Engineer: The target is a calcineurin-like phosphoesterase domain-containing protein from Colletotrichum, and the design is an 81-residue minibinder.

Target sequence: MSTSTIRFLVLSDTHRTGFPDPATLPKADVILHCGDLTMRGGISEYKPTVERLSACNAELKLVIPGNHDLTLDHHWWMRHCQEEDADPDDHNKARAMFDFKTSGIRLLDEGNYTFTLRDGRSFTLYASPYTPYFCD

Starting design: GEIVAYLIEIELTEDEDEPTVTVYAYDENGNLVGVLDPKEKLKVIETEDGKVIEIRDEKGNRILLFLPKGASLNITIILNQ

Co-folded model of the target and the binder:
Amino acid sequence: MSTSTIRFLVLSDTHRTGFPDPATLPKADVILHCGDLTMRGGISEYKPTVERLSACNAELKLVIPGNHDLTLDHHWWMRHCQEEDADPDDHNKARAMFDFKTSGIRLLDEGNYTFTLRDGRSFTLYASPYTPYFCD
Amino acid sequence: GEIVAYLIEIELTEDEDEPTVTVYAYDENGNLVGVLDPKEKLKVIETEDGKVIEIRDEKGNRILLFLPKGASLNITIILNQ
């Protein structure tokens, strides 16, 4: 094979616009959700995106938490949960929604990741939940 | 409609040093509403280690694609956070 192609479908901010109907999306090898599944990190706010993303027919379904998805961030949650009127278990509940066996979704913490597709194509991804928007 | 997703297509050819990148923009109903040519419509920054391609949407979000110099098939994608 002289040419090969890898397709990434990239989206974010599904708390605002909703996750599109999976049947309407173009075919992709990888779906990458770059965060803001929630407005305030509420457990029920993750559910619509998790359900639709789980139903997509891509080989890899990756999520990087955004600025608003703070219940997924262990350090932020432990520092601030006593200042919120919130269930202390919300961090564990939020992360459990992304259990790979049940959802098919891989939740990515900060770091470098190498993925290999079934046909041998591979790529490297750096995940950074808190990369500053206004870097010079 | 409103752009809610990007399809980034990366084409690798055995004899070339760098992949070809095409970006398609989709609205909330699944309609293709734009095709972006990184070379013509986007900011390209040369670095010692490769090229950074900045893709801006109409909402001001940035998608940064890093294409390592002389790299194997590994493509590093850095997204606006």

How does it sit?

Analyst: The structures and binding effects here all come from computation, not measurement. The binder's first strand pairs with the target's, with backbone hydrogen bonds from binder Y6, I8, I10 and L12 to target V10, F8, I6 and S4. Binder E9 forms a salt bridge with target R7, while binder L7 and Y26 rest on target P26. In the binder's seventh strand, I75 bonds to the backbone of target T124 and I77 meets target F8.

Engineer: What does the binder substitution E11D do?

Analyst: The modelled interface is essentially unchanged, so the starting sequence remains the working design. Glutamate lies against target T3; the shorter aspartate only grazes target T5. That packing appears dispensable.

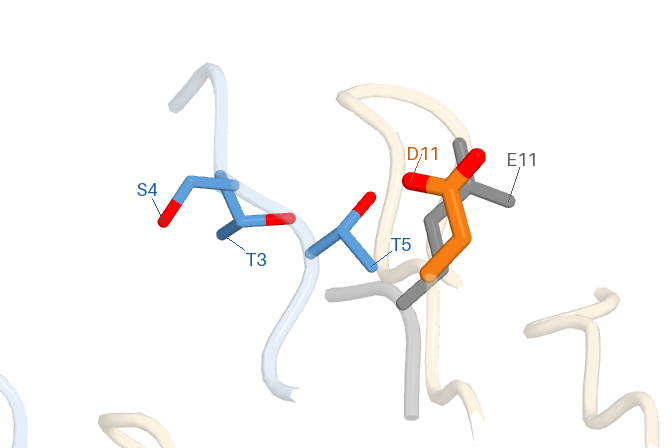
E11D near target T3, S4 and T5, with the old side chain gray, the new one orange and target residues blue. These views use one predicted model apiece and draw its polar contacts as dashes; a bond that most other predictions lack is treated as absent in the text.

Engineer: And I10T with N61Y?

Analyst: The predicted effect is strongly negative, with no reliable pose. Binder I10 normally covers target F8, whereas N61 only skims target D13. A polar threonine may cover that ring poorly, but the bulky tyrosine could also be responsible.

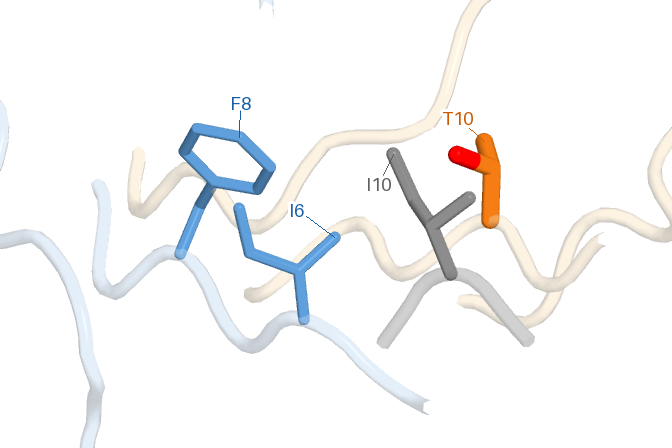
I10T beside target I6 and F8.

Engineer: How about Y6G with E11D?

Analyst: The modelled interface deteriorates sharply, leaving the binder's placement uncertain. E11D is tolerated alone, which points to Y6G. Flexible glycine may loosen the strand where it bonds to target V10.

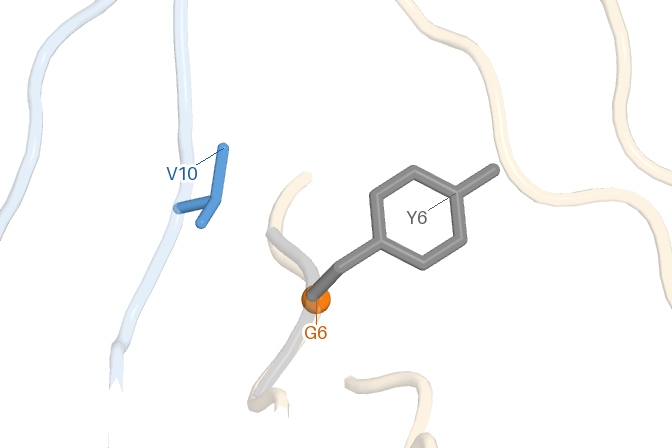
Y6G beside target V10.

Engineer: What happens with E9K?

Analyst: It has a large negative predicted effect, and no dependable pose emerges. Binder E9 lies against target T5 and pairs with target R7. Lysine presumably turns that attraction into repulsion.

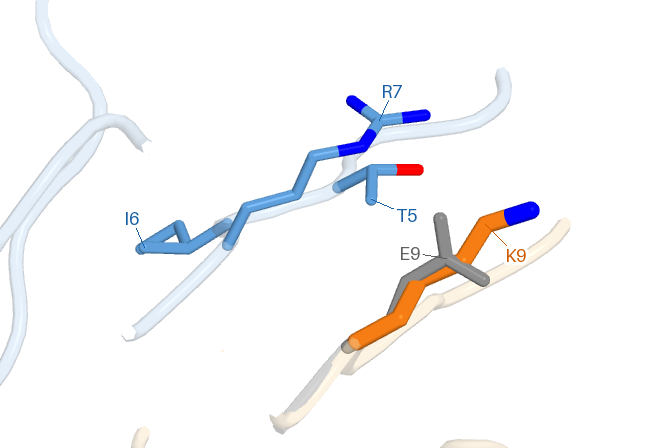
E9K with target T5, I6 and R7.

Engineer: The next candidate combines Y26L and L79T.

Analyst: The predicted effect is neutral, and neither is kept. Leucine still meets target P26, and threonine still meets target C34, so the smaller side chains seem able to fill these roles. Elsewhere, binder N61 gains a hydrogen bond to target S12, while binder E9 leaves target T5.

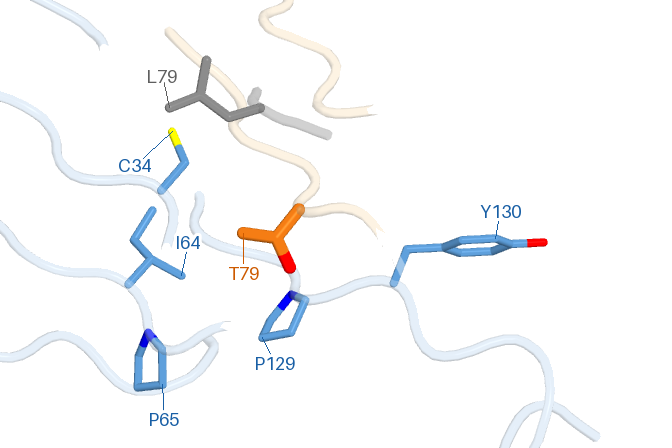
L79T among target C34, I64, P65, P129 and Y130.

Engineer: What about Y6R and Q81T?

Analyst: Together they make the modelled interface deteriorate severely, with no trustworthy pose. Terminal Q81 only brushes the target around Y130, whereas binder Y6 pairs with target V10. Losing tyrosine in that strand seems the likelier cause, though it isn't isolated.

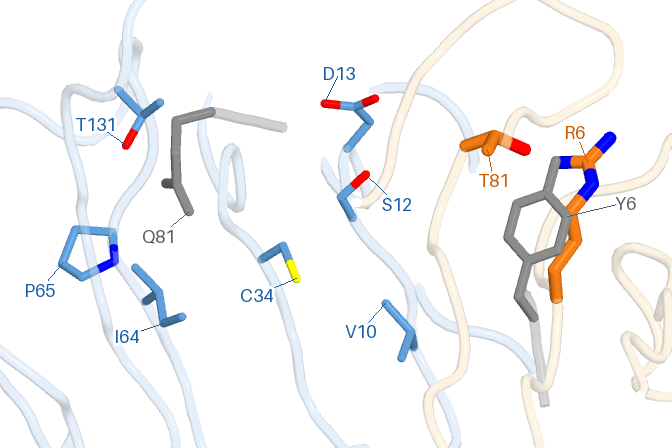
Q81T and Y6R with target V10, S12, D13, C34 and T131.

Engineer: And Y26R?

Analyst: The predicted effect is heavily negative, and the binder finds no convincing position. Tyrosine, in the second strand, covers target P26. Since leucine can also do so, this spot probably favors a hydrophobic surface over a charge.

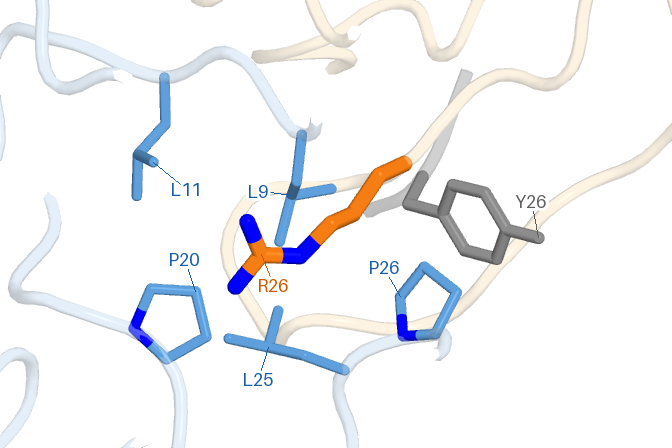
Y26R near target L9, L25 and P26.

Engineer: What comes of L12F?

Analyst: The modelled interface improves, and this becomes the working design. Both residues make the same backbone hydrogen bond to target S4, near the first strand's end, so the contacts don't explain the gain.

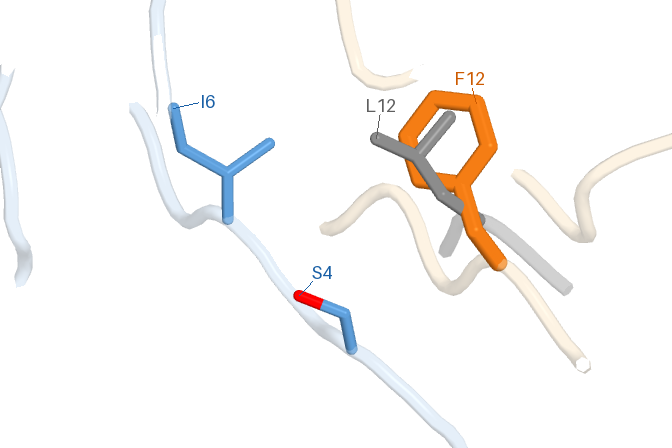
L12F beside target S4 and I6.

Engineer: How does R56V with N74H fare?

Analyst: The predicted effect is positive, and both carry forward. Binder position 56, in the fifth strand, has no lasting target contact either way. In the seventh strand, asparagine grazes target S122, whereas histidine hydrogen-bonds to target T124. Binder K59 also gains a salt bridge to target D36, and binder I75 and I77 reach target F123 and I64. The histidine plausibly helps, but its share can't be separated from the valine's.

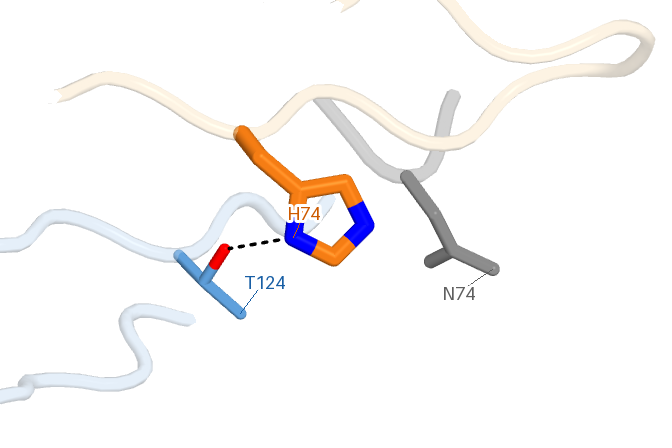
N74H beside target T124.

Engineer: Then S72E with L79P?

Analyst: The modelled interface deteriorates, so both are dropped. Binder position 72 goes from no steady contact to brushing target T124. In the working design, L79 nestles against target C34, I64 and P129 and bonds to the backbone of target S128. Proline, which has no backbone NH to donate, keeps only glancing contacts and is the likelier cause. The K59 salt bridge also disappears.

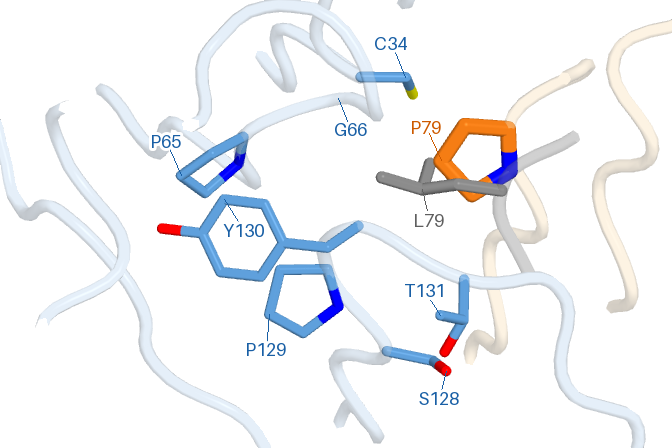
L79P near target C34, S128 and P129.

Engineer: What about L7D and E28P?

Analyst: Their predicted effect is strongly negative, with no settled pose. Binder L7 sits against target L9 and P26, while loop residue E28 hardly reaches target P20. Aspartate would put charge on a hydrophobic patch, though proline could also distort the loop.

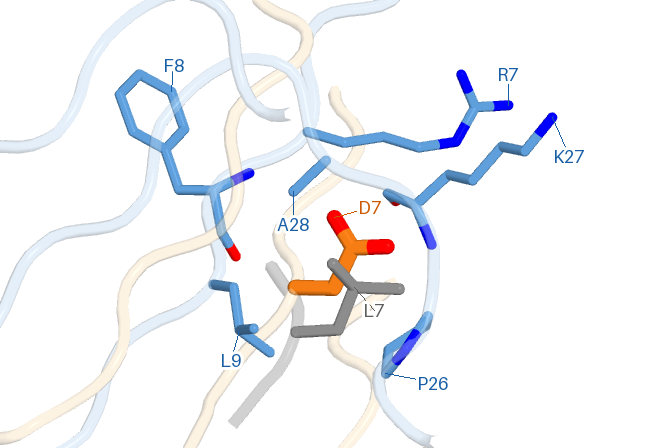
L7D with target L9, P26 and neighboring residues.

Engineer: And A5M with L79F?

Analyst: The predicted effect is negative. Methionine extends from the first strand to target L9, L11, P20 and L25, a patch alanine scarcely reaches. Phenylalanine, however, keeps only target C34, and binder positions 77 and 79 both lose their backbone bonds to target S128. The added bulk at either site may disturb strand pairing.

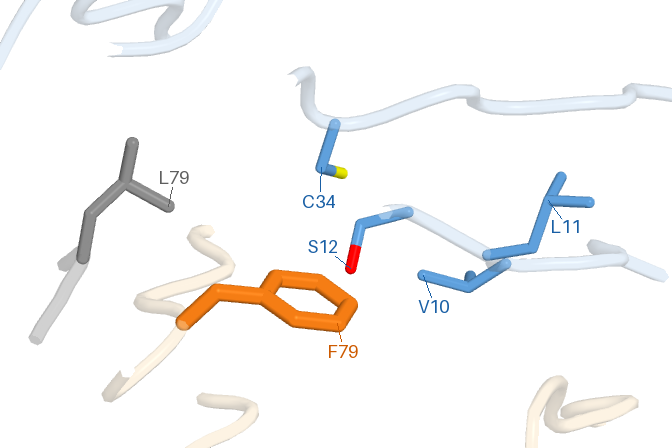
L79F with target V10, L11, S12 and C34.

Engineer: Next is Y6T with E11K.

Analyst: The modelled interface deteriorates greatly, and the pose becomes unreliable. Binder E11 only skims target T3 to T5, while Y6 bonds to target V10. Threonine usually suits strands, so the tyrosine ring itself may matter, but the charge reversal confounds that reading.

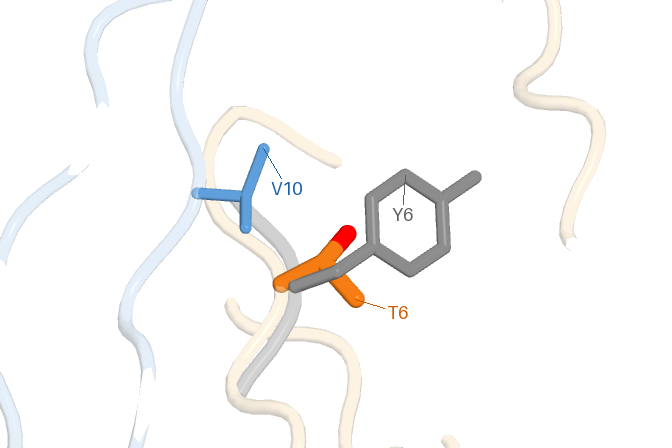
Y6T beside target V10.

Engineer: What do E2K and L73A do?

Analyst: The modelled interface holds about level, and neither is adopted. Lysine replaces a salt bridge to target R16 with a like-charge encounter. Alanine gives up leucine's packing on target F8 and F123 but keeps the backbone bond to target T124. Neither lost contact appears essential.

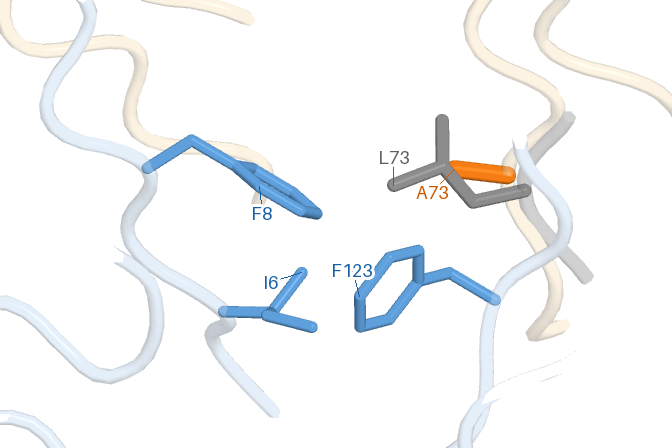
L73A near target I6, F8 and F123.

Engineer: How about E9D with I10M?

Analyst: The predicted effect is very negative, with no credible pose. Aspartate keeps the charge but may be too short to pair well with target R7. Methionine lacks isoleucine's strand-favoring branch and may fit target F8 differently. Either could be responsible.

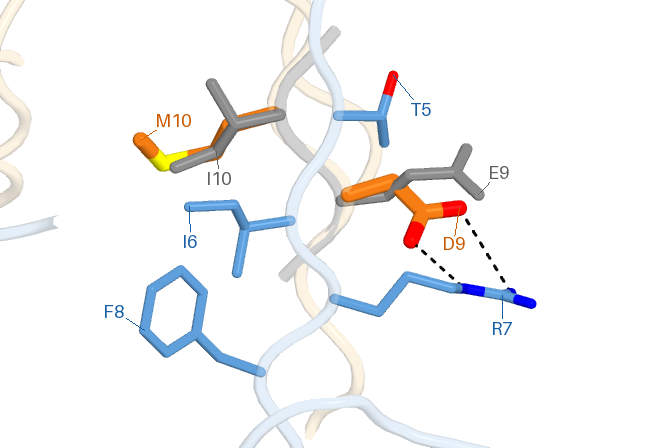
E9D and I10M along target T5, I6, R7 and F8.

Engineer: And S72E with L73V?

Analyst: The modelled interface improves, and both enter the working design. Binder position 72 makes no steady target contact before or after. Valine preserves leucine's packing on target F8 and F123 and the backbone bond to target T124. Its preference for strands might help, but the contacts offer no clear explanation, and neither substitution is isolated.

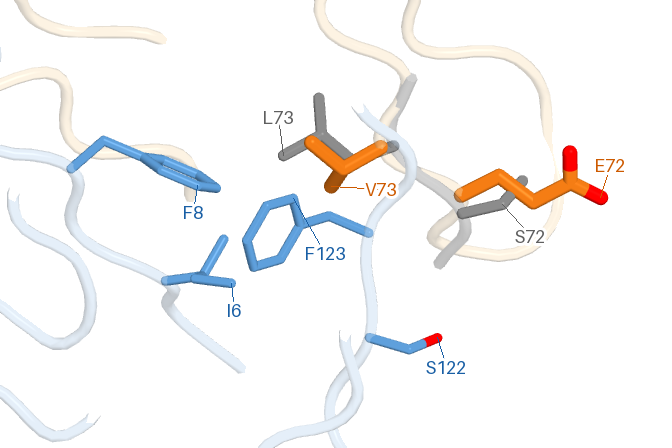
L73V and S72E near target F8, S122 and F123.

Engineer: What follows from E11M and N80M?

Analyst: A large negative predicted effect. Binder position 11 still grazes target T3 to T5, and loop position 80 still has no stable contact. The contacts don't account for the decline, though exposed hydrophobic side chains may be unfavorable.

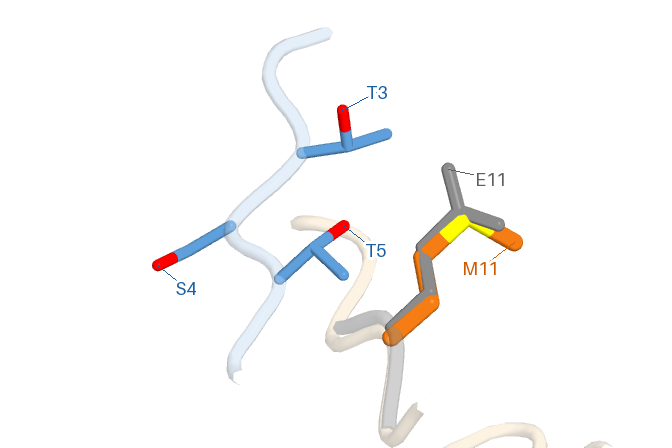
E11M beside target T3, S4 and T5.

Engineer: What about L79P alone?

Analyst: The modelled interface deteriorates markedly. Leucine's packing on target C34 and P129 gives way to light touches, and binder I77 loses both target L32 and its backbone bond to target S128. Proline seems to disrupt the adjoining strand, consistent with the earlier candidate containing it.

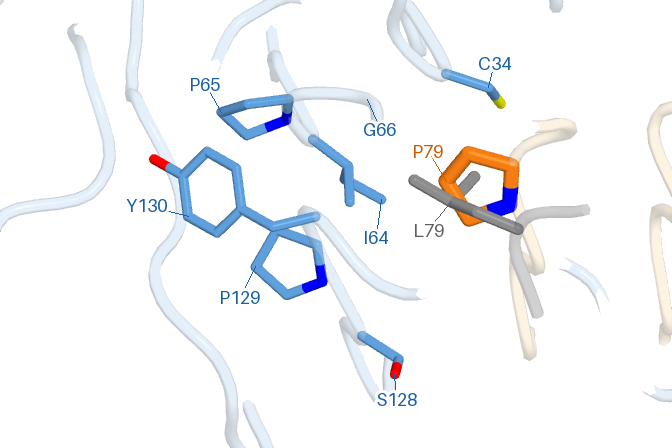
L79P among target C34, I64, S128 and P129.

Engineer: And E28K?

Analyst: The predicted effect is negligible, so it isn't kept. Glutamate brushes target P20, and lysine brushes target T17 and P20. Charge seems to matter little in this peripheral binder loop.

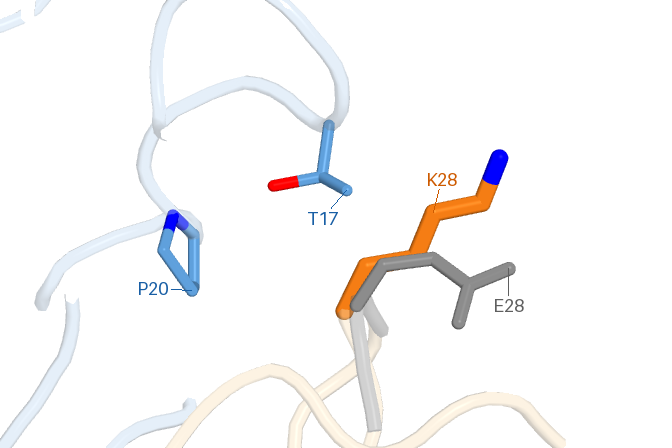
E28K near target T17 and P20.

Engineer: Which design comes out best?

Analyst: The one carrying L12F, R56V, S72E, L73V and N74H. Its modelled interface improves greatly over the start and is predicted with confidence.

Final design: GEIVAYLIEIEFTEDEDEPTVTVYAYDENGNLVGVLDPKEKLKVIETEDGKVIEIVDEKGNRILLFLPKGAEVHITIILNQ

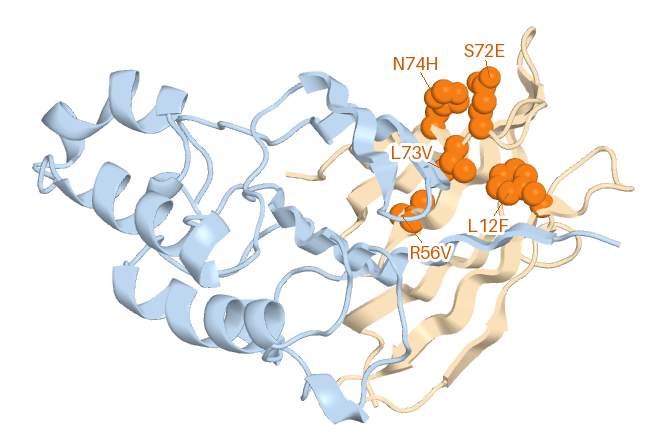
The final complex, with the target pale blue, the binder pale orange and side chains that differ from the start shown as orange spheres.

Engineer: So what does this target want from a binder?

Analyst: The predictions favor backbone pairing along two strands: binder positions 6 to 12 against target V10 to S4, and binder 73 to 77 against target T124 to S128.

In the first strand, they favor glutamate at 9 facing target R7 and phenylalanine over leucine at 12. They also support keeping Y6, L7 and I10, although those are only changed alongside other residues. Binder position 26 suits tyrosine or leucine against target P26.

In the seventh strand, the favored arrangement has hydrophobic V73, I75 and I77 against target F8, F123, L125, L32 and I64, with H74 hydrogen-bonding to target T124. V73 and H74 arrive with E72 and V56 respectively, so their credit is shared. Leucine at 79 suits target C34 and P129, and threonine appears tolerable.

The clearest things to avoid are lysine at 9, arginine at 26 and proline at 79, and probably glycine at 6 and aspartate at 7. Extra hydrophobic contact is not favored when strand pairing is lost with it.